The binder covers a surface built mostly from loops: one near the middle of the target's chain, a second further along, and the tail at its very end, with a few helix residues at the edges. The target is a methylated-DNA--[protein]-cysteine S-methyltransferase from Bacteroidota, a DNA-repair protein. All structures and binding outcomes described here are calculated, and none has been measured in a laboratory.

Target sequence: MEIICQKTIQTPLGEMIACAADQGICLLEFTDRKNIEKQFKSLSKVLNAEIVEKKHPHFIQLEKELKEYFEGKRQRFDVPLFTTGTEFQEKVWQLLCEIPMGEIRTYKQQSEFLGNPKAIRAVGTANGINKIAILIPCHRVIGSNGELVGYAGGTWRKQKLLELEKAILF

The first loop runs from G102 to T106 and carries the acidic E103 and the greasy I104. The second, from I142 to L148, is mostly small or polar. The tail, from K166 to F170, offers one positive charge and then the hydrophobic I168, L169 and F170. The binder is a 71-residue minibinder of three helices. Helix 1 spans the first loop and the tail, helix 2 lies over the second loop and F170, and helix 3 adds aromatic residues against L169 and F170. This starting design is the first baseline.

Starting binder sequence: MTEEELEFYKEKFERYFKMFIKDGGDPEKFLQFQYDRIIRRNKGEDKEEVLKFFAIFVKLVLEILLELLNQ

Modelled complex:
């Protein structure tokens, strides 16, 4: 059974919890996220791992980069990521990482970039189960009527992240 | 906010709105979501400034729609 390290991190938008394997950060979630227990169960099961409070070098890098991000001084994250999804989910999450800071896309655009314009709902579902908030920028995808739709950490955080990134004014 | 910053956000907003319309978005729903987000959620000290910027963006939406109807 593998060991996954976890650590609580304070941010301007609230308390987050991070998990790290040697390959990279595999979970970063707001602690009041809806269904956070499902995210932990999914991670533990897929990796056949026990999650323990323990130091990891990836947390040092993550905390530094998150601090710089919230201060408006960082546009890209260099900390390694370790995602645990289906082939389709991995493609969606990788495509999310291609959206630059300060930009937005619609769910329809993402499905078109994926090469499957009929997959709009499936793209939305994959966005919603993203375990690595902020670093995999699912908050940068919105509805075709400008609606924020949903965000597991709350739409108020989605709005704040987009404002911080200068994608929207308010 | 400087004039350069306002122009930056106006340009982004115009690009995004045109993108939403191209994707089949509904201008009325778009404006309703922006209104709901801005007015209902903004209880802060800057309410007058936020309403001013909202009015600027509404004007821009109407100008874009008029251009599209005249083409």
């Amino acid at each position: 059974m593998e060991i996954i390290c976890q650590k609580t991190i304070q941010t301007p938008l609230g308390e987050m919890i991070a998990c790290a394997a040697d390959q990279g950060i595999c979970l970063l979630e707001f602690t009041d996220r809806k269904n956070i227990e499902k995210q932990f169960k999914s991670l533990s099961k897929v990796l056949n791992a026990e999650i323990v409070e323990k130091k990891h070098p990836h947390f040092i890098q993550l905390e530094k980069e998150l601090k710089e991000y919230f201060e408006g001084k960082r546009q890209r994250f260099d900390v390694p990521l370790f995602t645990t999804g289906t082939e389709f989910q991995e493609k969606v999450w990788q495509l999310l990482c291609e959206i630059p800071m300060g930009e937005i896309r619609t769910y329809k655009q993402q499905s078109e970039f994926l090469g499957n314009p009929k997959a709009i709902r499936a793209v939305g579902t994959a966005n919603g189960i993203n375990k690595i908030a902020i670093l995999i920028p699912c908050h940068r995808v919105i509805g075709s009527n400008g609606e924020l739709v949903g965000y597991a950490g709350g739409t108020w955080r989605k709005q704040k992240l987009l404002e911080l990134e200068k994608a929207i004014l308010f | 906010m400087t004039e350069e910053e306002l122009e930056f956000y106006k340009e982004k907003f115009e690009r995004y709105f045109k993108m939403f319309i191209k994707d089949g978005g509904d201008p009325e729903k778009f404006l309703q979501f922006q209104y709901d987000r801005i007015i209902r959620r903004n209880k802060g000290e800057d309410k007058e400034e936020v309403l001013k910027f909202f009015a600027i963006f509404v004007k821009l939406v109407l100008e874009i729609l008029l251009e599209l109807l005249n083409q």

## Y16M

Binding by the Y16M mutant is predicted to trail that of the baseline, which stays unchanged. Position 16 is in helix 1. The binder's Y16 lies against the target's I104, and its side chain hydrogen-bonds to the backbone of G102. M16 keeps the I104 contact but cannot replace the hydrogen bond, a loss that may explain the result. Nearby, the binder's R41 also comes close to the target's K160, which carries the same charge.

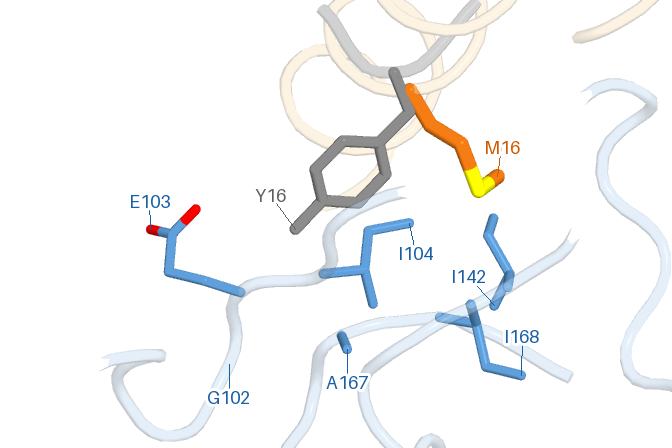
Close-up of Y16M, with the old side chain in gray, the new one in orange and target residues including G102 and I104 in blue. Each close-up shows one of several predicted models, with close polar atoms joined by dashes; the discussion ignores those that don't recur across predictions.

## F30L

The modelled affinity conferred by F30L trails that of the baseline, so F30 is kept. This helix 2 residue sits over the target's second loop, where the phenylalanine touches N145 and G146. The leucine reaches only N145. The binder's R37 gains a side-chain hydrogen bond to the backbone of G146, but this does not appear to compensate. The likely reason is size: leucine covers less of the loop than an aromatic ring does.

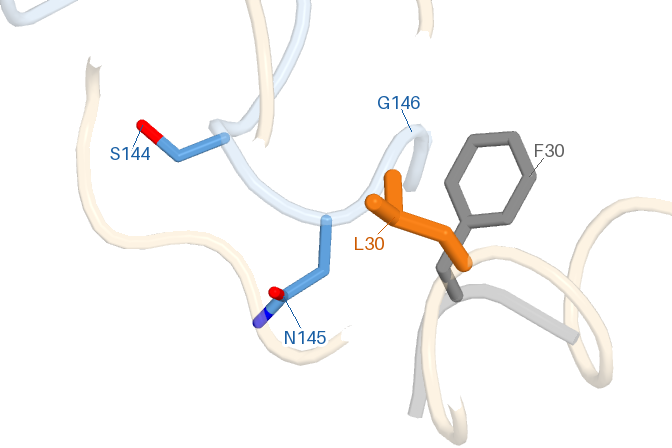
Close-up of F30L beside target residues S144, N145 and G146.

## F20Y

Following F20Y, predicted binding to the target is strongly reduced, and the mutation is dropped. In the baseline, F20 in helix 1 lies between the target's first two loops, in contact with T106, I142, S144 and G146. The model does not settle on a position for the tyrosine, so none of these contacts can be relied on. The two side chains differ only by a hydroxyl group, which suggests that this partly hydrophobic site tolerates the added polarity poorly.

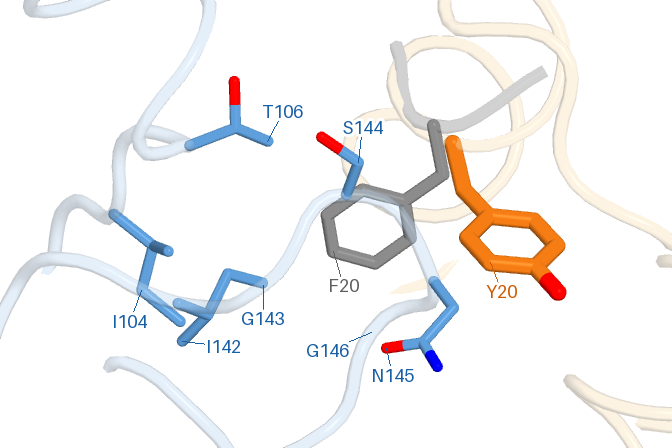
Close-up of F20Y, with target residues T106, I142, S144 and G146 among those drawn.

## V50Q

The modelled interaction made by the V50Q mutant loses strength against the baseline, which again stands. V50 is in helix 3, at the rim of the interface, and only grazes the target's F170. Q50 has no lasting contact with the target. Elsewhere, the binder's F57 loses its contact with L169, while the backbone of D23 gains a hydrogen bond to K108. Swapping a hydrophobic residue for a polar one near F170 may cost something, but contacts this slight explain the result only in part.

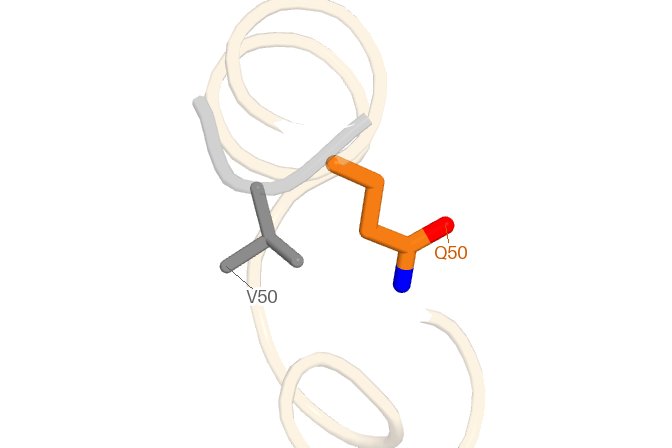
Close-up of V50Q, with the old binder laid onto the new pose and no target residue near enough to be drawn.

## Y16M + F20V + I38L

Binding by the Y16M + F20V + I38L mutant is predicted to surpass that of the baseline, and all three mutations are carried forward. M16 again gives up the hydrogen bond to G102, but now touches the target's I142 as well as I104. V20 is smaller than the phenylalanine and contacts S144 and N145 instead of T106, I142, S144 and G146. In helix 2, L38 keeps the contact that I38 makes with F170.

Around them, the binder's M19 reaches R105 and T106, and R37 now lies against F170. In exchange, K12 loses A167, F53 loses F170 and F57 loses L169. Y16M alone is predicted to weaken binding, so its effect seems to depend on its companions. F20V and I38L have not been tried separately, and the gain belongs to the combination.

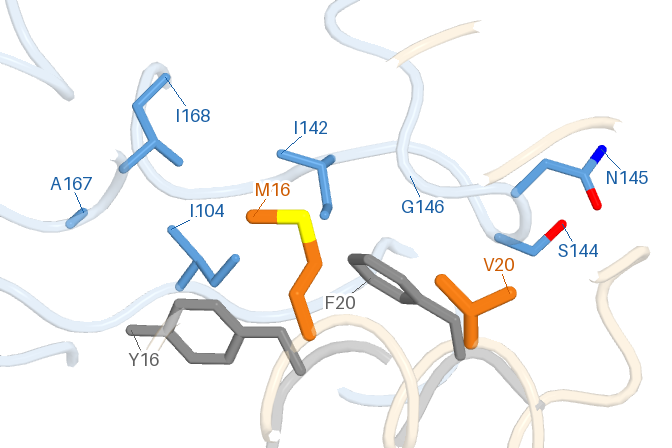
Close-up of Y16M and F20V, with target residues including I104, I142, S144 and N145.

## F8V + F33V + L38R

The modelled affinity conferred by F8V + F33V + L38R falls far below that of the baseline, and none of the three is kept. In helix 1, F8 covers the target's K166, while V8 makes no steady contact. In helix 2, V33 keeps E147 but loses N145, and R38 still touches F170. The binder's F30, R41 and I56 also lose contacts, with N145, F170 and L169 respectively. Two aromatic rings and one greasy side chain are lost together, which probably weakens the hydrophobic cover, but the shares cannot be separated.

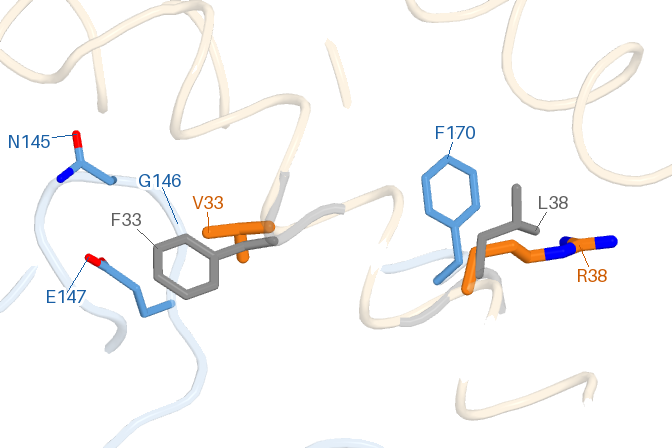
Close-up of F33V and L38R, with target residues N145, G146, E147 and F170.

## R37W

Following R37W, predicted binding to the target is strongly reduced, and R37 remains. The arginine, in helix 2, touches the target's L148, Q159 and F170, and its side chain hydrogen-bonds to the backbone of F170. W37 keeps those three neighbors and adds G146 and I168, while its own backbone hydrogen-bonds to Q159. More contact therefore does not mean better predicted binding here. The loss of the positive charge and of the side-chain hydrogen bond is a plausible cause.

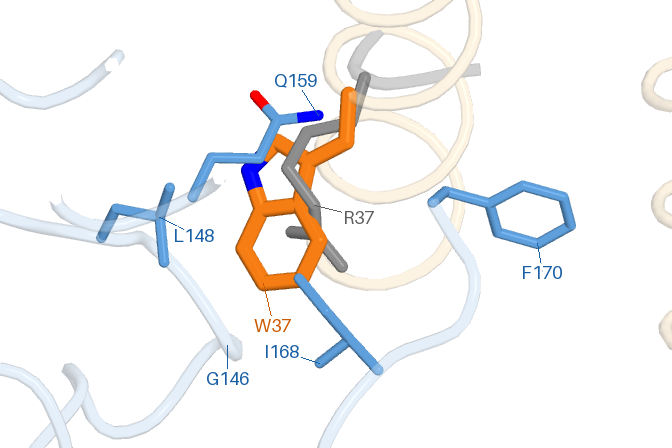
Close-up of R37W, with target residues G146, L148, Q159, I168 and F170.

## Q34D

The modelled interaction made by the Q34D mutant loses much of its strength against the baseline, so Q34 stays. This helix 2 glutamine only brushes the target's G146 and F170. D34 lies more firmly against F170, yet the binder's R41 loses its side-chain hydrogen bond to the backbone of L169. A negative charge set against an aromatic residue is a poor match, which may be the reason.

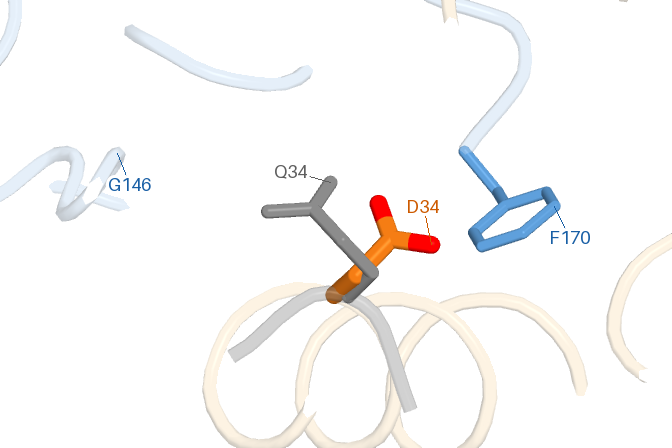
Close-up of Q34D, with target residues G146 and F170.

## Y9E

Binding by the Y9E mutant is predicted to trail far behind that of the baseline, and the mutation is discarded. Y9 in helix 1 spreads over the target's tail, touching K166, I168 and L169. Glutamate could in principle pair with the positive K166, but the model finds no reliable position for it. The loss of a large aromatic surface over I168 and L169 probably outweighs any attraction between charges.

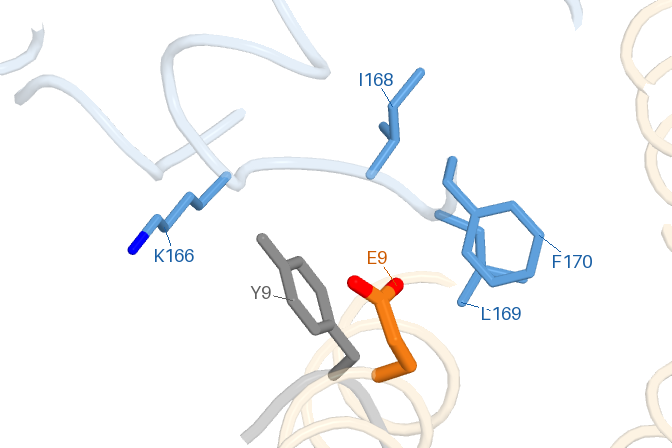
Close-up of Y9E, with target residues K166, I168, L169 and F170.

## F8E + F30V + Q34N

The modelled affinity conferred by F8E + F30V + Q34N is far lower than that of the baseline, which is retained. Before the change, F8 covers the target's K166, F30 touches N145, and Q34 grazes G146 and F170. Afterwards, none of the three new side chains has a dependable position. Removing two aromatic rings at once likely strips away hydrophobic cover, though the mutant does not show which mutation matters most.

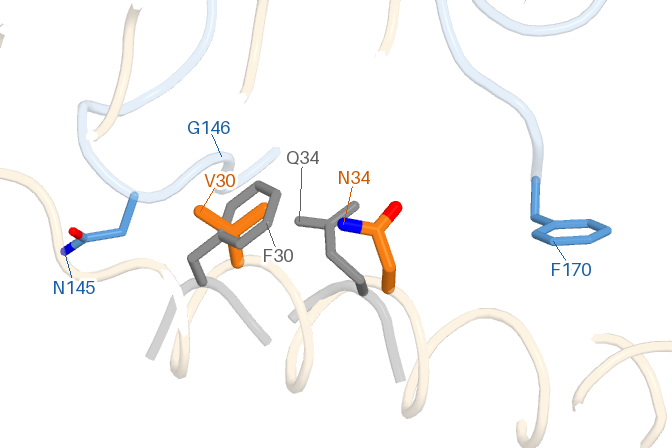
Close-up of F30V and Q34N, with target residues N145, G146 and F170.

## V20L + R37F + F53R

Following V20L + R37F + F53R, predicted binding to the target is reduced, and the baseline does not move. L20 keeps the target's S144 but loses N145. F37 still touches L148, Q159 and F170, and its backbone hydrogen-bonds to Q159, but the arginine's side-chain bond to the backbone of F170 is gone. In helix 3, R53 no longer holds the L169 contact made by F53. The binder's M1 also leaves L169, although F57 gains it. Losing the charge at 37 and the ring at 53 may both contribute, and the mutant cannot divide the blame.

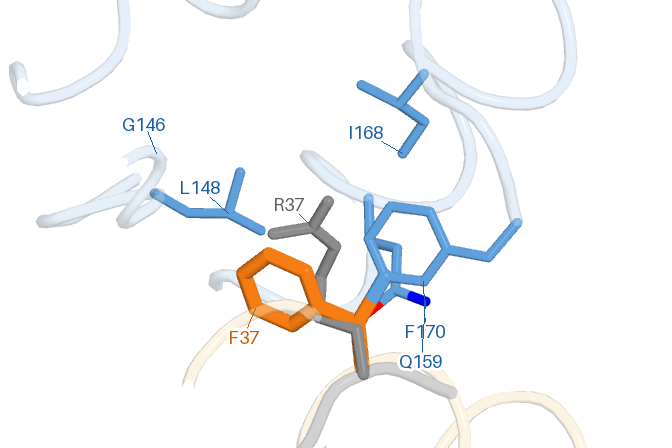
Close-up of R37F, with target residues including L148, Q159 and F170.

## K29L

The modelled interaction made by the K29L mutant gains strength over the baseline, and L29 is carried forward. Position 29 is near the start of helix 2, where both the lysine and the leucine touch the target's N145. The binder's R41 even loses its hydrogen bond to the backbone of L169. The contacts therefore do not show the source of the gain. One possibility is that an uncharged, greasy side chain is easier to bury at this spot than a charged one.

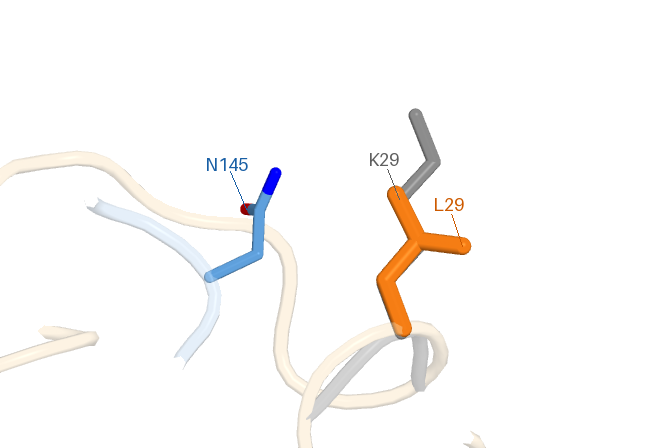
Close-up of K29L beside target residue N145.

## K52N

Binding by the K52N mutant is predicted to resemble that of the baseline, and K52 is kept. This helix 3 position has no steady contact with the target before or after the mutation. Replacing a positive side chain with a neutral polar one therefore has little to act on, which fits the absence of a clear effect.

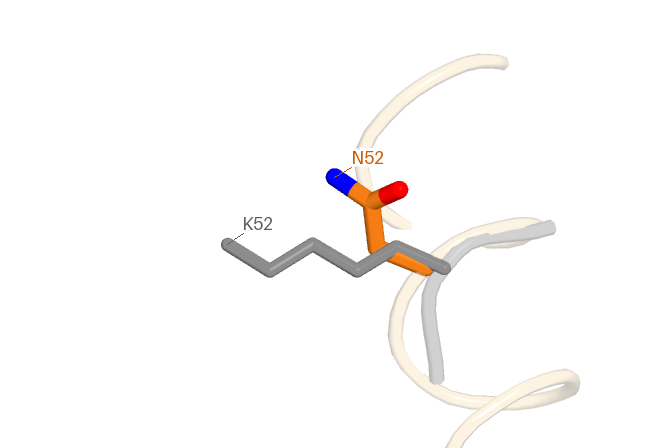
Close-up of K52N, with no target residue near enough to be drawn.

## F53Y

The modelled affinity conferred by F53Y roughly equals that of the baseline, and F53 is retained. Both side chains, in helix 3, lie against the target's L169. The ring that makes the contact is preserved, and the extra hydroxyl appears neither to help nor to harm.

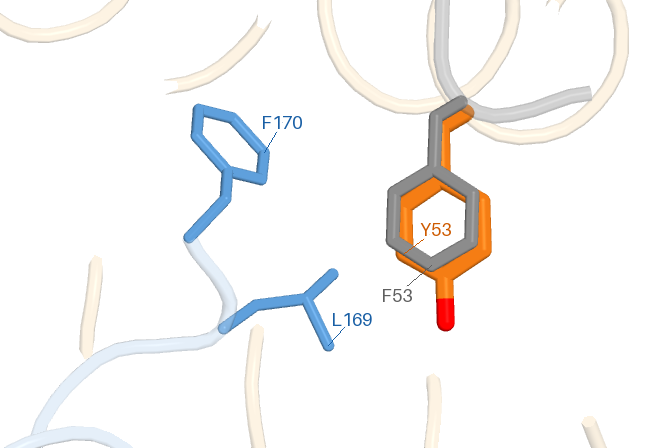
Close-up of F53Y, with target residues L169 and F170.

## F8Y

Following F8Y, predicted binding to the target is enhanced, and Y8 joins the baseline. The tyrosine stays against the target's K166, as the phenylalanine did, and its side chain adds a hydrogen bond to that residue's backbone. Elsewhere in the binder, F13 gains F170, D23 gains a hydrogen bond to S144 and F30 gains G146, while M19 loses T106. The new hydrogen bond, made without giving up the aromatic ring, is the likeliest explanation.

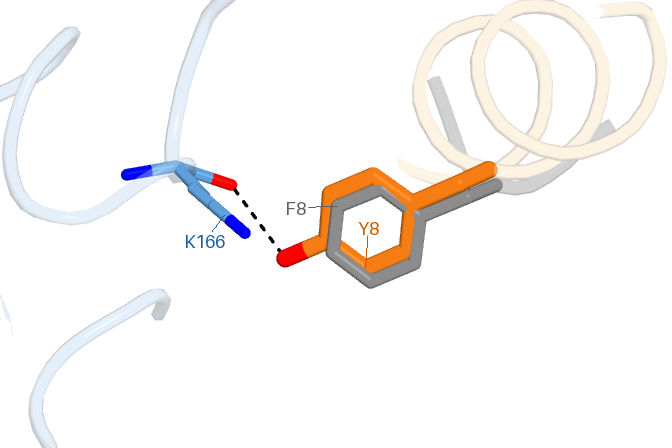
Close-up of F8Y beside target residue K166.

## M1V

The modelled interaction made by the M1V mutant loses much of its strength against the baseline, so M1 stays. M1 is in the loop before helix 1 and rests on the target's L169. The shorter V1 has no steady contact. Other losses follow: F13 leaves F170, D23 loses its hydrogen bond to S144, and Q34 loses its side-chain bond to the backbone of G146. The binder's F57 picks up L169, apparently without making up the difference. Valine's smaller reach is a reasonable explanation.

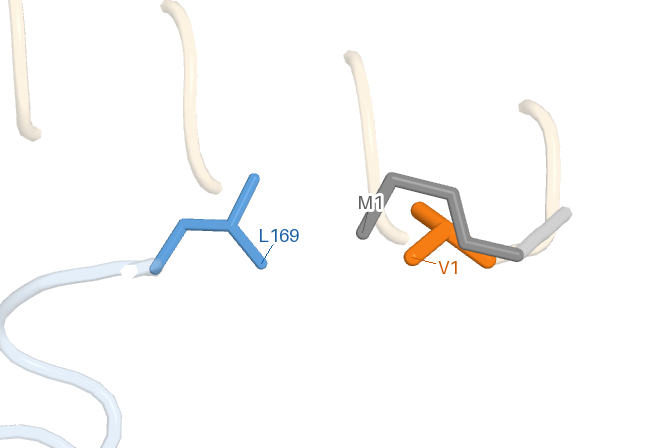
Close-up of M1V beside target residue L169.

## L29N

Binding by the L29N mutant is predicted to trail that of the baseline, and L29 remains. N29 still touches the target's N145, but three contacts elsewhere disappear: F13 with F170, the D23 hydrogen bond to S144, and the R41 hydrogen bond to the backbone of L169. Asparagine is polar and smaller than leucine, which suggests that this spot favors a greasy side chain.

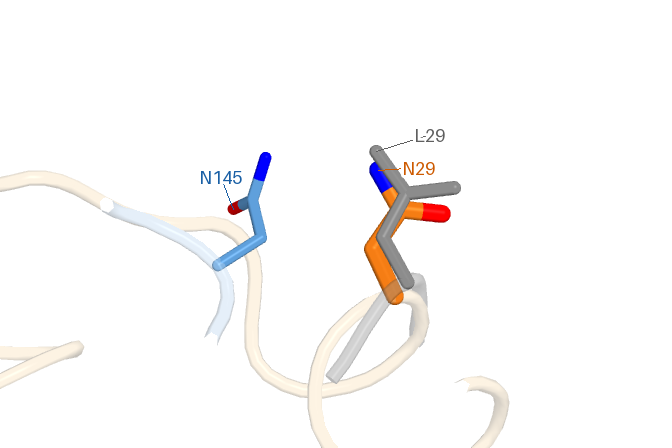
Close-up of L29N beside target residue N145.

## Final design

The overall best is the baseline carrying F8Y, Y16M, F20V, K29L and I38L. Its predicted binding is far stronger than that of the starting design, and its modelled interface is confident.

Final binder sequence: MTEEELEYYKEKFERMFKMVIKDGGDPELFLQFQYDRLIRRNKGEDKEEVLKFFAIFVKLVLEILLELLNQ

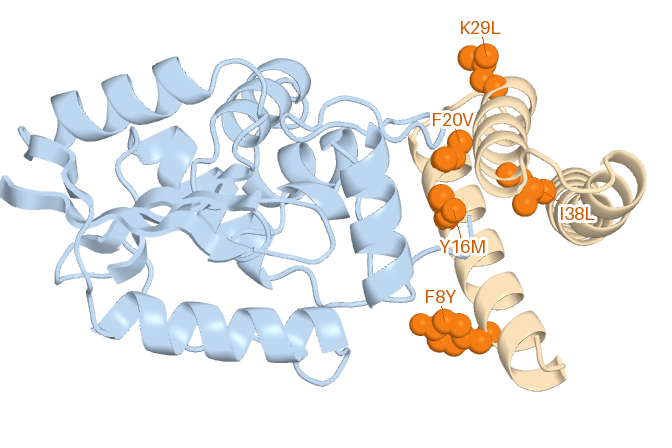
The whole final complex, with the target in pale blue, the binder in pale orange and the side chains that differ from the start as orange spheres.

## What this target wants from a binder

The predictions favor a broad hydrophobic and aromatic cover over the target's tail, supported by a few well-placed polar groups. At position 8, tyrosine does better than phenylalanine against K166. At position 9, an aromatic residue is preferred to glutamate over I168 and L169. Methionine at position 1 is favored over valine, and at position 53 phenylalanine and tyrosine are about equally good.

Over the second loop, position 29 favors leucine over lysine or asparagine, and position 30 favors phenylalanine over leucine. Position 37 favors arginine: tryptophan touches more of the target but is predicted to bind far worse. Position 34 favors a neutral glutamine over aspartate.

Positions 16 and 20 need more caution. Methionine at 16 is unfavorable alone but belongs to a favorable combination with V20 and L38, so these residues are best treated as a set. Tyrosine at 20 is best avoided. The binder's K12 and R15 form salt bridges with E103, and R41 forms one with E163. These pairings suit the charges, but no mutation tests them.

What the predictions warn against is acidic or polar replacement of side chains that cover the tail, and trimming of the large residues that reach it. Position 52, away from the contact surface, appears free to vary, at least between lysine and asparagine.